# Reshaping an antibody interface against a TerB family protein

Target sequence: MKLSQLKSFLEQKLELENFRKNIDKEVADYKKQLPKKGASSEVFLEADTDLYLTKPHLSELCNHYLNNGLSADELYYIVDALLLSENVAFENEKLLELTETMTDPYVNGPVTKLVVRKVLDYCLS

Starting antibody Fv: VH: QVQLQQSGAELVRPGTSVKISCKASGYDLTFLPFGWVKQRPGHGLEWIGDIILSSGKTNYNEKFKGKATLTADTSSSTAYMQLSSLTSEDSAVYFCATGRKAFGYWGQGTTLTVSS VL: DIQMTQSSSSFSVSLGDRTTITCKASEDIKYNVAWFQQKPGNAPRLLISGRISGQTGVPSRFSGSGSGKDYTLSITSLQTEDVATYYCQQYYSSPLTFGGGTKLEIK

Computed backbone of the complex, before any changes:
Amino acid sequence: MKLSQLKSFLEQKLELENFRKNIDKEVADYKKQLPKKGASSEVFLEADTDLYLTKPHLSELCNHYLNNGLSADELYYIVDALLLSENVAFENEKLLELTETMTDPYVNGPVTKLVVRKVLDYCLS
Amino acid sequence: QVQLQQSGAELVRPGTSVKISCKASGYDLTFLPFGWVKQRPGHGLEWIGDIILSSGKTNYNEKFKGKATLTADTSSSTAYMQLSSLTSEDSAVYFCATGRKAFGYWGQGTTLTVSS
Amino acid sequence: DIQMTQSSSSFSVSLGDRTTITCKASEDIKYNVAWFQQKPGNAPRLLISGRISGQTGVPSRFSGSGSGKDYTLSITSLQTEDVATYYCQQYYSSPLTFGGGTKLEIK
């Protein structure tokens, strides 16, 4: 996945289905690694740009999950890319903390619509 | 868009102290750790410690405790490192760097020369 | 403290060839590894951090791999701009530690 593609998706410049096609193979490989105890799943991100992540960016991501446009595994993959890339800067510490709640199901448990709704509510406040 | 700008080169005598600055610009990075790294010819890179600008919380490499003191000015987004009781072994290039886990952003470096 | 060991201090490699740079941690760092490129007179540049393989506008010819204690930076189709010193670094535990560096030269 390219960071420029993810940025375009979060800024509503790249349609959901086109973005999902760009990452479908990577997500499939990522899913195969999730059952491994103690292993970390790989995220392939080409950091071809910088991203300043704001409340609108995160709300766009939350809405796509809540509207059943993204699967839980796709959400985990995208959130991991945002958190692991040093080319992604977060608007503030609270936004970073809330983003962390939407991945790592081994630590956080499986993501729920309630959790994502809480993150969305913060982004809209 | 993020830039870390360090203070200029220093030429100082043994036994003195020096304070190096690192000013962040672009995005608000005050909640991230600002690390300091020493580089001497033939000695590679050594992590000195880090400071979170917003809280003033520090974490030091034990090797540099008593040598380095890290401080911050949150309002100016500036990290400081003071090096004390300088010797020729303190002659190096010193970098500031920041990031969430790895150092994604680096200052240009500050050359310190300790000479009698 | 976790020691990071780069077994080779320098390589000479032909333009267009593939090369690898290895780094061994003294204990399992659970993929908490970063790779830096440094050219003379410049600050280090982050190439790869953890499981992200293409950071900071880094060309796709750079990739990282490994697990446990053993990590590798791969460069395919070597270019002239890749002449530099390469460092691994662990960020698993304090103190953060760097490998000794590997200088890459062209034959």
């Amino acid at each position: 996945m390219k960071l420029s593609q993810l940025k375009s998706f979060l800024e509503q410049k790249l349609e959901l289905e086109n973005f999902r096609k760009n990452i479908d193979k990577e997500v499939a490989d990522y899913k195969k690694q999730l059952p491994k105890k103690g292993a970390s799943s790989e995220v392939f991100l080409e950091a071809d740009t910088d991203l300043y992540l704001t409340k609108p960016h995160l709300s766009e991501l939350c809405n796509h999950y809540l509207n059943n446009g993204l699967s839980a595994d796709e959400l985990y993959y995208i959130v991991d890319a945002l958190l692991l890339s040093e080319n992604v800067a977060f608007e503030n510490e609270k936004l970073l903390e809330l983003t962390e709640t939407m991945t790592d199901p081994y630590v956080n448990g499986p993501v729920t619509k309630l959790v994502v709704r809480k993150v969305l509510d913060y982004c809209l406040s | 868009q993020v830039q870390l700008q360090q203070s200029g080169a220093e030429l100082v005598r043994p036994g003195t102290s020096v304070k190096i600055s690192c000013k962040a610009s672009g995005y608000d990075l005050t909640f991230l750790p600002f690390g300091w790294v020493k580089q001497r010819p033939g000695h590679g890179l050594e992590w000195i410690g880090d400071i979170i600008l917003s809280s003033g919380k520090t974490n030091y490499n034990e090797k540099f405790k008593g040598k380095a003191t890290l401080t911050a000015d949150t309002s100016s987004s500036t990290a400081y490192m003071q090096l004390s009781s300088l010797t020729s072994e303190d002659s190096a290039v010193y970098f500031c760097a920041t990031g969430r886990k790895a150092f994604g952003y680096w200052g240009q470096g500050t050359t310190l020369t300790v000479s009698s | 403290d976790i020691q990071m060991t780069q077994s080779s201090s320098s390589f000479s490699v032909s333009l267009g060839d593939r090369t690898t740079i290895t780094c061994k941690a003294s204990e399992d760092i659970k993929y908490n590894v970063a790779w830096f490129q440094q050219k003379p007179g410049n600050a280090p540049r982050l190439l790869i951090s953890g499981r992200i393989s293409g950071q900071t506008g880094v060309p796709s010819r750079f990739s990282g791999s490994g697990s446990g204690k053993d990590y590798t930076l791969s460069i395919t189709s070597l270019q002239t701009e890749d002449v530099a010193t390469y460092y691994c670094q662990q960020y698993y535990s304090s103190p953060l530690t760097f490998g000794g560096g590997t200088k890459l030269e062209i034959k």

The target was a TerB family tellurite resistance protein from Pedobacter, possibly a single domain of it. All structures and outcomes described here were predicted by computation, and none was measured. Numbering runs sequentially along each chain. Antibody residues carry the label VH or VL, and unlabelled residues belong to the target.

The site centred on a loop from Ser85 to Asn87, between a helix containing Leu82 to Leu84 and a strand from Val88 to Phe90. In the starting model, CDR-H3 bound this stretch, while CDR-H1 lay against Tyr52 and the region from Ala89 to Glu93. CDR-L2 followed the segment from Ser40 to Ala47.

Each step altered the incumbent, the best design up to that point, and was compared with it.

## Step 1: VH 102 and VL 56

VH alanine 102 to arginine was paired with VL threonine 56 to leucine. The alanine's backbone had hydrogen-bonded to Glu86. The threonine had rested against Asn87 and made backbone hydrogen bonds to it and Ala47.

Predicted binding was weaker, and the starting design remained the incumbent. The variant could not be placed reliably on the target. Crowding by arginine or the loss of a small polar side chain beside Asn87 could have been responsible.

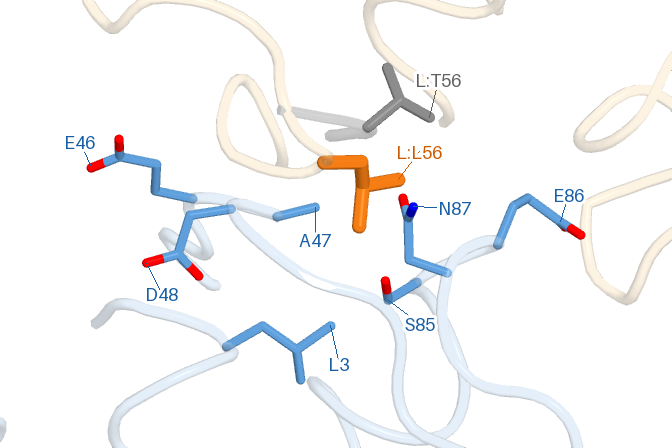
VL threonine 56 to leucine, overlaid on the incumbent's pose near Ala47 and Asn87, with the old side chain gray, the new one orange and target residues blue. Here and below, any dashes link polar atoms that lie close in one sampled model; the description keeps to bonds found in a majority of the models.

## Step 2: VH 102

VH alanine 102 to serine added a hydroxyl to the residue whose backbone bonded to Glu86.

Predicted binding became stronger, making this the new incumbent. The serine only grazed Glu86, so its contacts did not explain the gain. The modelled contacts of CDR-L2 also shifted in this design.

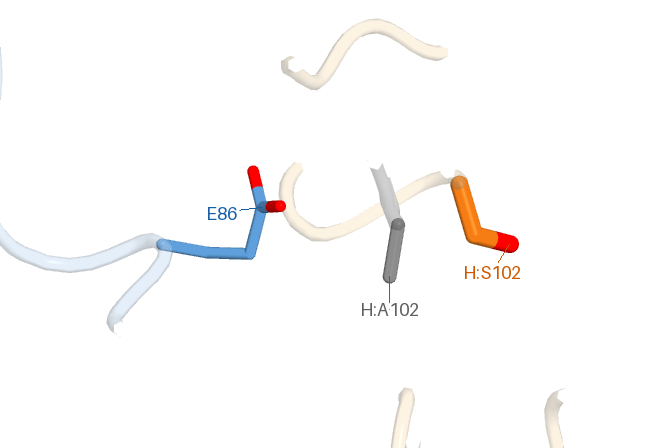
VH alanine 102 to serine, beside Glu86.

## Step 3: VH 100 and VL 51

The changes were VH arginine 100 to serine and VL arginine 51 to glycine. VH Arg100 had hydrogen-bonded to the backbone of Leu82, Leu83, Ser85 and Val88 and lain against Phe90 and Leu96. VL Arg51 had bonded to the backbone of Gly38 and Ala39.

The pair weakened predicted binding and was dropped. No dependable binding mode emerged. Both replacements were probably too short to reach the carbonyl oxygens that arginine could bind, though their effects could not be separated.

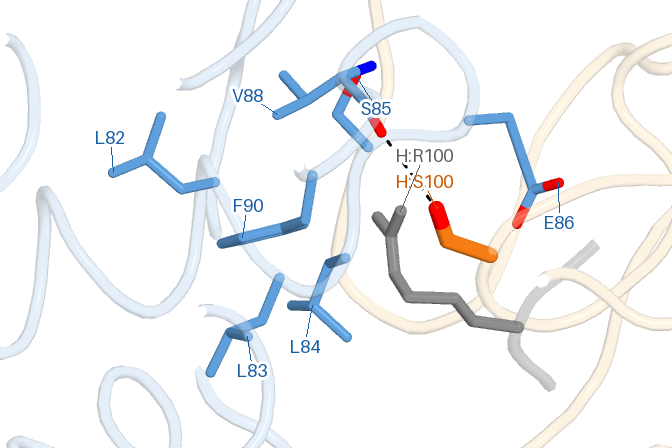
VH arginine 100 to serine, with Leu82, Leu83, Ser85, Val88 and Phe90.

## Step 4: VL 54

VL glycine 54 to tryptophan put the largest side chain at a CDR-L2 position that had only brushed Leu45.

Predicted binding was far weaker, so the incumbent stayed. The model lost any clear placement for the antibody. A residue with little contact can still matter, and glycine may have allowed a close approach or a bend that tryptophan could not.

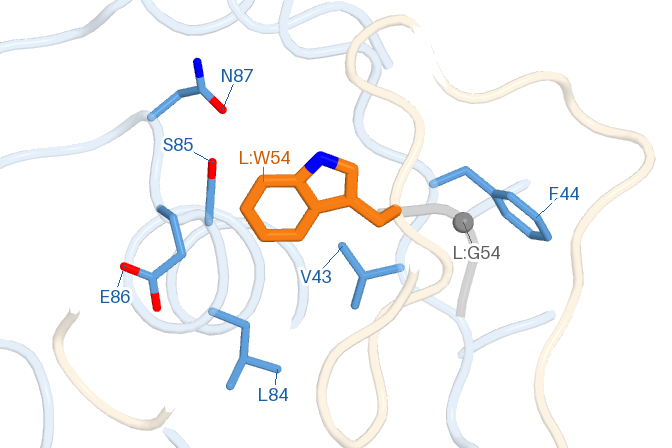
VL glycine 54 to tryptophan, with Val43, Phe44 and Leu84 to Asn87.

## Step 5: VH 99 and VL 51

VH glycine 99 to lysine came with VL arginine 51 to methionine. The glycine had made marginal contact with Glu86, and the arginine had bonded to the backbone of Gly38 and Ala39.

This variant was discarded with much weaker predicted binding. Its position on the target was uncertain. Lysine might have crowded CDR-H3 despite the nearby negative charge, while methionine could not donate the arginine's hydrogen bonds.

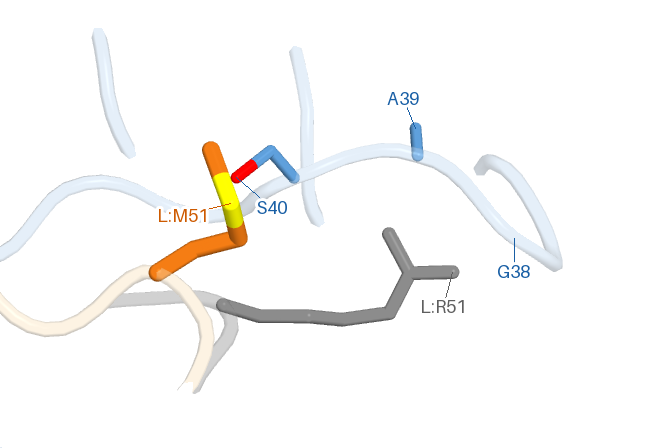
VL arginine 51 to methionine, overlaid on the incumbent's pose beside Gly38, Ala39 and Ser40.

## Step 6: VH 99

VH glycine 99 to serine made a small addition at the edge of Glu86, which the glycine had scarcely reached.

Predicted binding weakened sharply, and glycine was retained. No trustworthy complex resulted. With serine and lysine both faring poorly, a likely reading was that CDR-H3 needed glycine's flexibility or lack of bulk here.

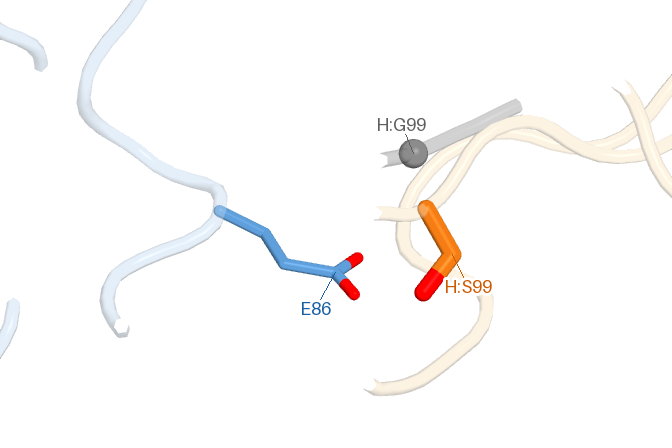
VH glycine 99 to serine, beside Glu86.

## Step 7: VL 51

VL arginine 51 to valine replaced the side chain that had bonded to the backbone of Gly38 and Ala39.

The result was far weaker predicted binding, leaving the incumbent in place. The antibody had no well-defined position. This single change showed that the arginine mattered in its own right, probably as a long hydrogen-bond donor, a role that valine, methionine and glycine could not fill.

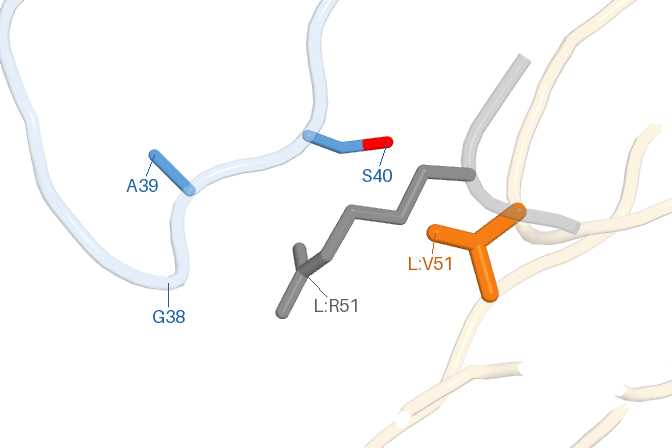
VL arginine 51 to valine, overlaid on the incumbent's pose beside Gly38, Ala39 and Ser40.

## Step 8: VL 54

VL glycine 54 to methionine introduced a flexible, nonpolar side chain where there had been only light contact with Leu45.

Predicted binding was much weaker, and the change was rejected. As with tryptophan, the arrangement of the complex was unresolved, suggesting that even a pliable side chain disturbed this loop.

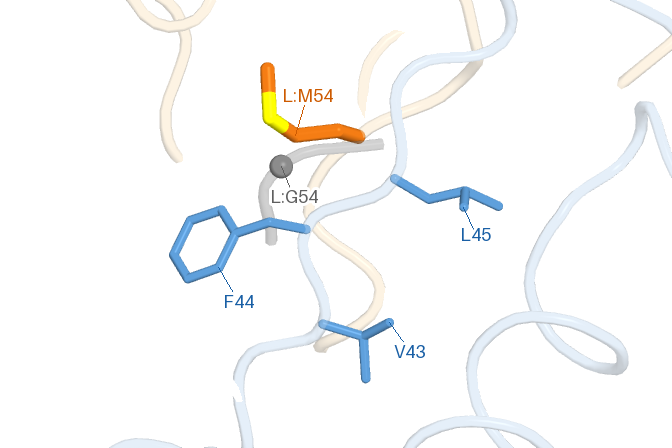
VL glycine 54 to methionine, overlaid on the incumbent's pose near Val43, Phe44 and Leu45.

## Step 9: VH 27

VH tyrosine 27 to threonine removed a CDR-H1 ring that had rested against Tyr52 and Ala89.

A large weakening of predicted binding followed, so the tyrosine stayed. The variant lacked a reliable fit. A short, branched side chain probably could not cover the surface that the ring had spanned.

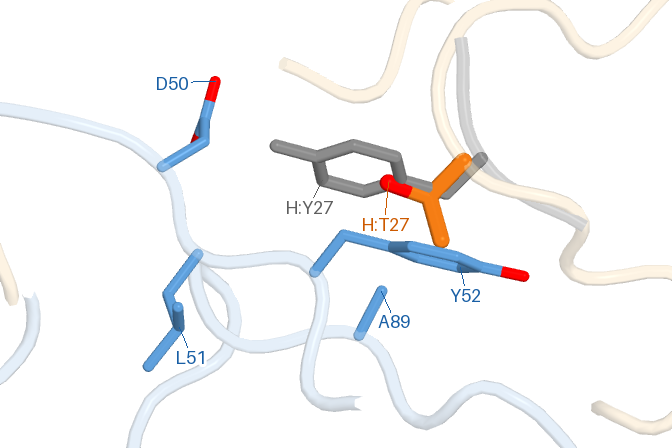
VH tyrosine 27 to threonine, overlaid on the incumbent's pose near Tyr52 and Ala89.

## Step 10: VH 104

VH glycine 104 to tyrosine placed a ring at a CDR-H3 position that had just skimmed Glu86.

Predicted binding was stronger, and this design became the incumbent. The tyrosine lay against Glu86 and Asn87 and hydrogen-bonded to Asp50 and Asn87. It apparently filled available space with a ring whose hydroxyl suited the polar surroundings.

Elsewhere, VH Lys101 gained contact with Glu86, VL Arg51 bonded to Ser40, and VL Gly54 made a backbone bond with Ala47. VH Arg100 lost contact with Leu96.

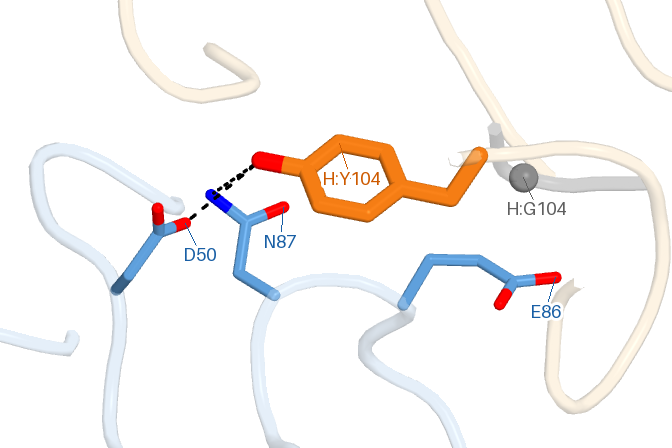
VH glycine 104 to tyrosine, with Asp50, Glu86 and Asn87.

## Step 11: VL 53 and VL 55

VL serine 53 to threonine was combined with VL glutamine 55 to serine. The original serine had made backbone-to-backbone hydrogen bonds with Leu45 and Ala47, and the glutamine had lightly touched Ala47, Glu86 and Asn87.

Predicted binding was essentially unchanged, and the incumbent was kept. Both new residues made only faint contacts. The bonds to Leu45 and Ala47 from VL 53 disappeared, as did those from VL Gly54 and VL Thr56 to Ala47 and from VL Arg51 to Ser40. These losses did not account for the level outcome, a caution against judging designs by hydrogen bonds alone.

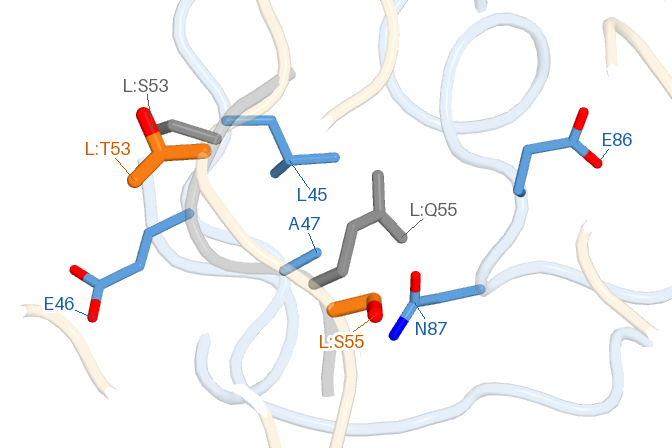
VL serine 53 to threonine and VL glutamine 55 to serine, with Leu45, Ala47, Glu86 and Asn87.

## Step 12: VH 104 and VL 52

VH tyrosine 104 to arginine accompanied VL isoleucine 52 to leucine. The tyrosine had bonded to Asp50 and Asn87 and covered Glu86 and Asn87. The isoleucine had nestled against Leu45 and Leu84.

Predicted binding came out weaker, and neither change was kept. The arginine formed a salt bridge with Asp50 and still touched Glu86, but lost Asn87. The leucine kept both hydrophobic partners and added Ser85, while VL Arg51 lost its bond to Ser40. An exposed salt bridge may have been a poor trade for the ring, though the leucine could also have contributed.

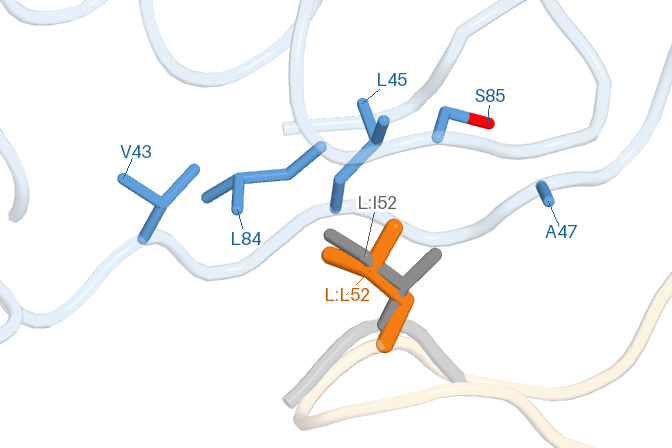
VL isoleucine 52 to leucine, with Leu45, Leu84 and Ser85.

## Step 13: VH 27 and VL 54

This step joined VH tyrosine 27 to valine with VL glycine 54 to methionine. The tyrosine had contacted Tyr52 and Ala89, and the glycine's backbone had bonded to that of Ala47.

The incumbent held, as predicted binding was weaker. Valine reached Tyr52 but not Ala89. Methionine leaned on Glu46 without the Ala47 bond, and VL Arg51 lost its bond to Ser40. Unlike in step 8, methionine was accommodated in a defined complex, perhaps helped by VH Tyr104. Either change could have caused the decline.

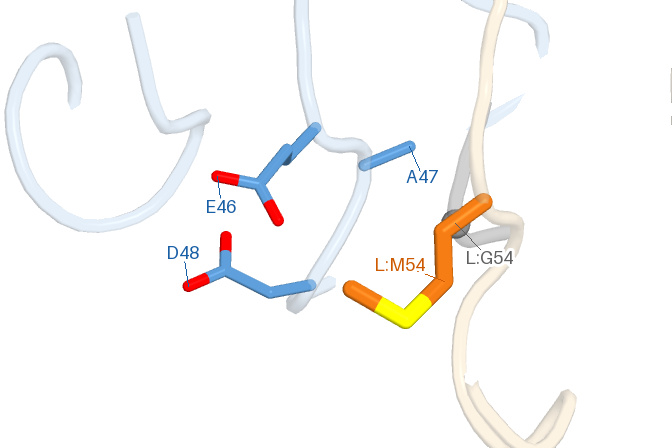
VL glycine 54 to methionine, with Glu46, Ala47 and Asp48.

## Step 14: VH 100

VH arginine 100 to glycine removed a side chain that had bonded to the backbone of Leu82, Leu83, Ser85 and Val88 and pressed against Leu83 and Phe90. The residue's own backbone had bonded to Glu86.

Predicted binding was far weaker, and the incumbent was unchanged. No credible placement remained. Carbonyls at the end of a helix favour a positive hydrogen-bond donor, so the change probably removed an anchor.

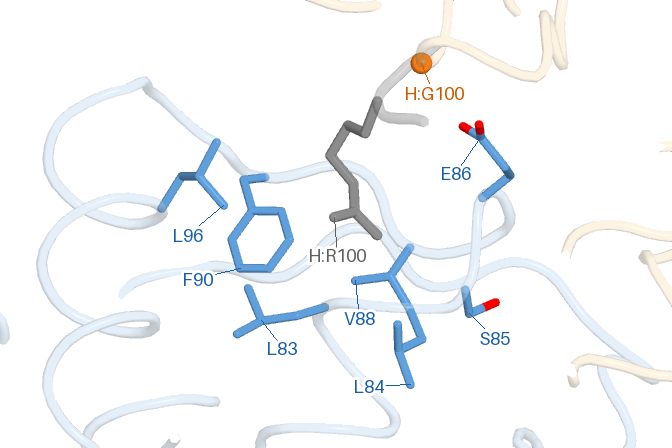
VH arginine 100 to glycine, overlaid on the incumbent's pose near Leu83, Ser85, Glu86, Val88 and Phe90.

## Step 15: VH 100 and VL 53

VH arginine 100 to lysine was made together with VL serine 53 to threonine. The arginine had bonded to the backbone around Leu82 to Val88 and touched Leu83 and Phe90. The serine had paired with the backbone of Leu45 and Ala47.

Together they gave stronger predicted binding and a new incumbent. Lysine kept the bonds to Ser85, Glu86 and Val88 and the contacts with Leu83 and Phe90, giving up the bonds to Leu82 and Leu83. Threonine preserved the backbone pairing. VL Arg51 gained Phe44 but lost its Ser40 bond, and VL Ile52 gained Ser85. VH Lys101 no longer lay against Glu86, and VL Gly54 lost its Ala47 bond.

Unlike serine or glycine, lysine retained length and positive charge, which probably preserved the anchor. Neither change was tested alone, so the gain belonged to the pair.

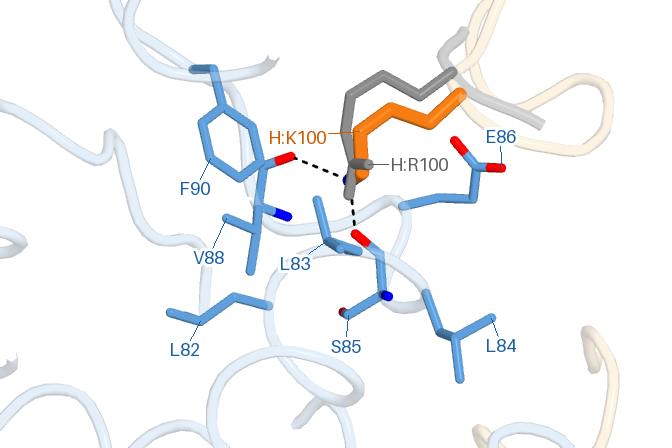
VH arginine 100 to lysine, with Leu82, Leu83, Ser85, Val88 and Phe90.

## Step 16: VH 31

VH phenylalanine 31 to leucine exchanged a ring for a branched hydrophobic side chain. The ring had sat against Phe90, Asn92, Glu93 and Leu96.

Predicted binding proved much weaker, so phenylalanine stayed. The model could not settle on a complex. Hydrophobicity alone seemed insufficient, and the ring's broad, flat shape probably mattered.

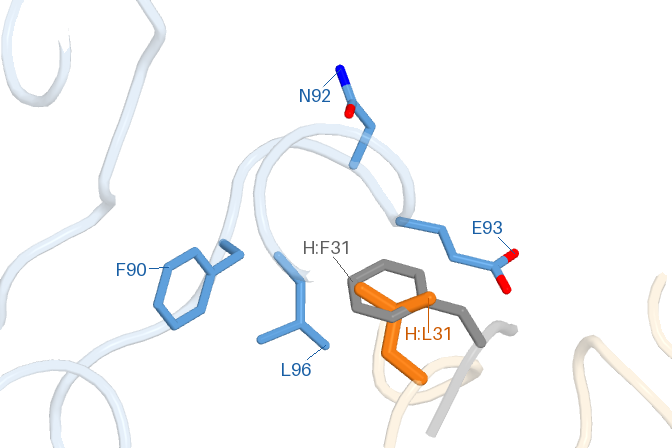
VH phenylalanine 31 to leucine, with Phe90, Asn92, Glu93 and Leu96.

## Step 17: VH 31

VH phenylalanine 31 to asparagine offered a polar amide to the same patch of Phe90, Asn92, Glu93 and Leu96.

The incumbent survived, with predicted binding far weaker for the variant. Its binding mode was again unclear. Asparagine could in principle have bonded to Asn92 or Glu93, but like leucine it lacked the ring that appeared to suit this surface.

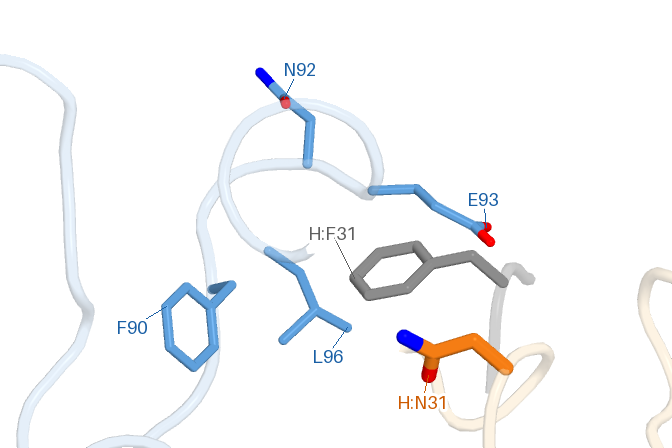
VH phenylalanine 31 to asparagine, with Phe90, Asn92, Glu93 and Leu96.

## The resulting design

The best design came from step 15 and carried VH Lys100, VH Ser102, VH Tyr104 and VL Thr53. Its predicted binding was far stronger than that of the starting antibody, although confidence in the modelled interface was only moderate.

Final sequence: VH: QVQLQQSGAELVRPGTSVKISCKASGYDLTFLPFGWVKQRPGHGLEWIGDIILSSGKTNYNEKFKGKATLTADTSSSTAYMQLSSLTSEDSAVYFCATGKKSFYYWGQGTTLTVSS VL: DIQMTQSSSSFSVSLGDRTTITCKASEDIKYNVAWFQQKPGNAPRLLISGRITGQTGVPSRFSGSGSGKDYTLSITSLQTEDVATYYCQQYYSSPLTFGGGTKLEIK

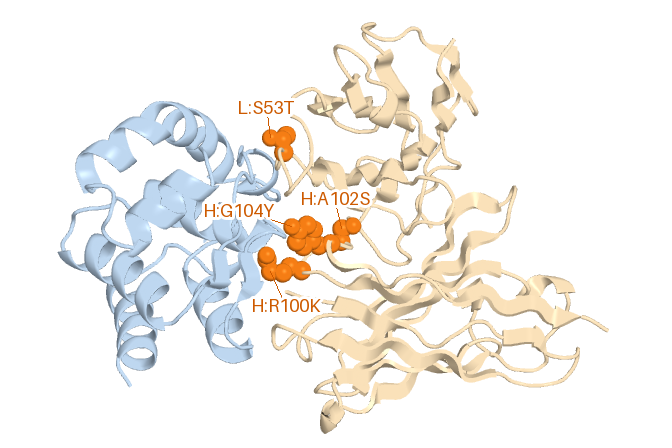
The whole final complex, with the target pale blue, the antibody pale orange and side chains that differ from the start shown as orange spheres.

## What this target wants from a binder

At the centre, the predictions favoured a long, positive side chain at VH 100, reaching the backbone of Ser85 and Val88 beside Leu83 and Phe90. Glu86 was held by the backbone of VH 100 to 102, with serine preferred to alanine at VH 102. Tyrosine was favoured at VH 104, where it covered Glu86 and Asn87, although its hydrogen bonds did not persist in the final model.

On one flank, the predictions favoured aromatic rings, with VH Tyr27 against Tyr52 and Ala89 and VH Phe31 against Phe90 and its neighbours. On the other, they favoured VL Arg51, which finally bonded to the Ser41 backbone and formed a salt bridge with Glu42. The best model also had hydrophobic VL Ile52 against Leu45 and Leu84, VL Thr53 pairing with the backbone of Leu45 and Ala47, and polar VL Thr56 bonding to Asp50 and Asn87.

The predictions disfavoured shrinking the two CDR-H1 rings, removing the long positive side chains at VH 100 and VL 51, and replacing the glycines at VH 99 and VL 54. Adding a positive charge merely because an acidic residue lay nearby found no support, though it was tried only alongside other changes.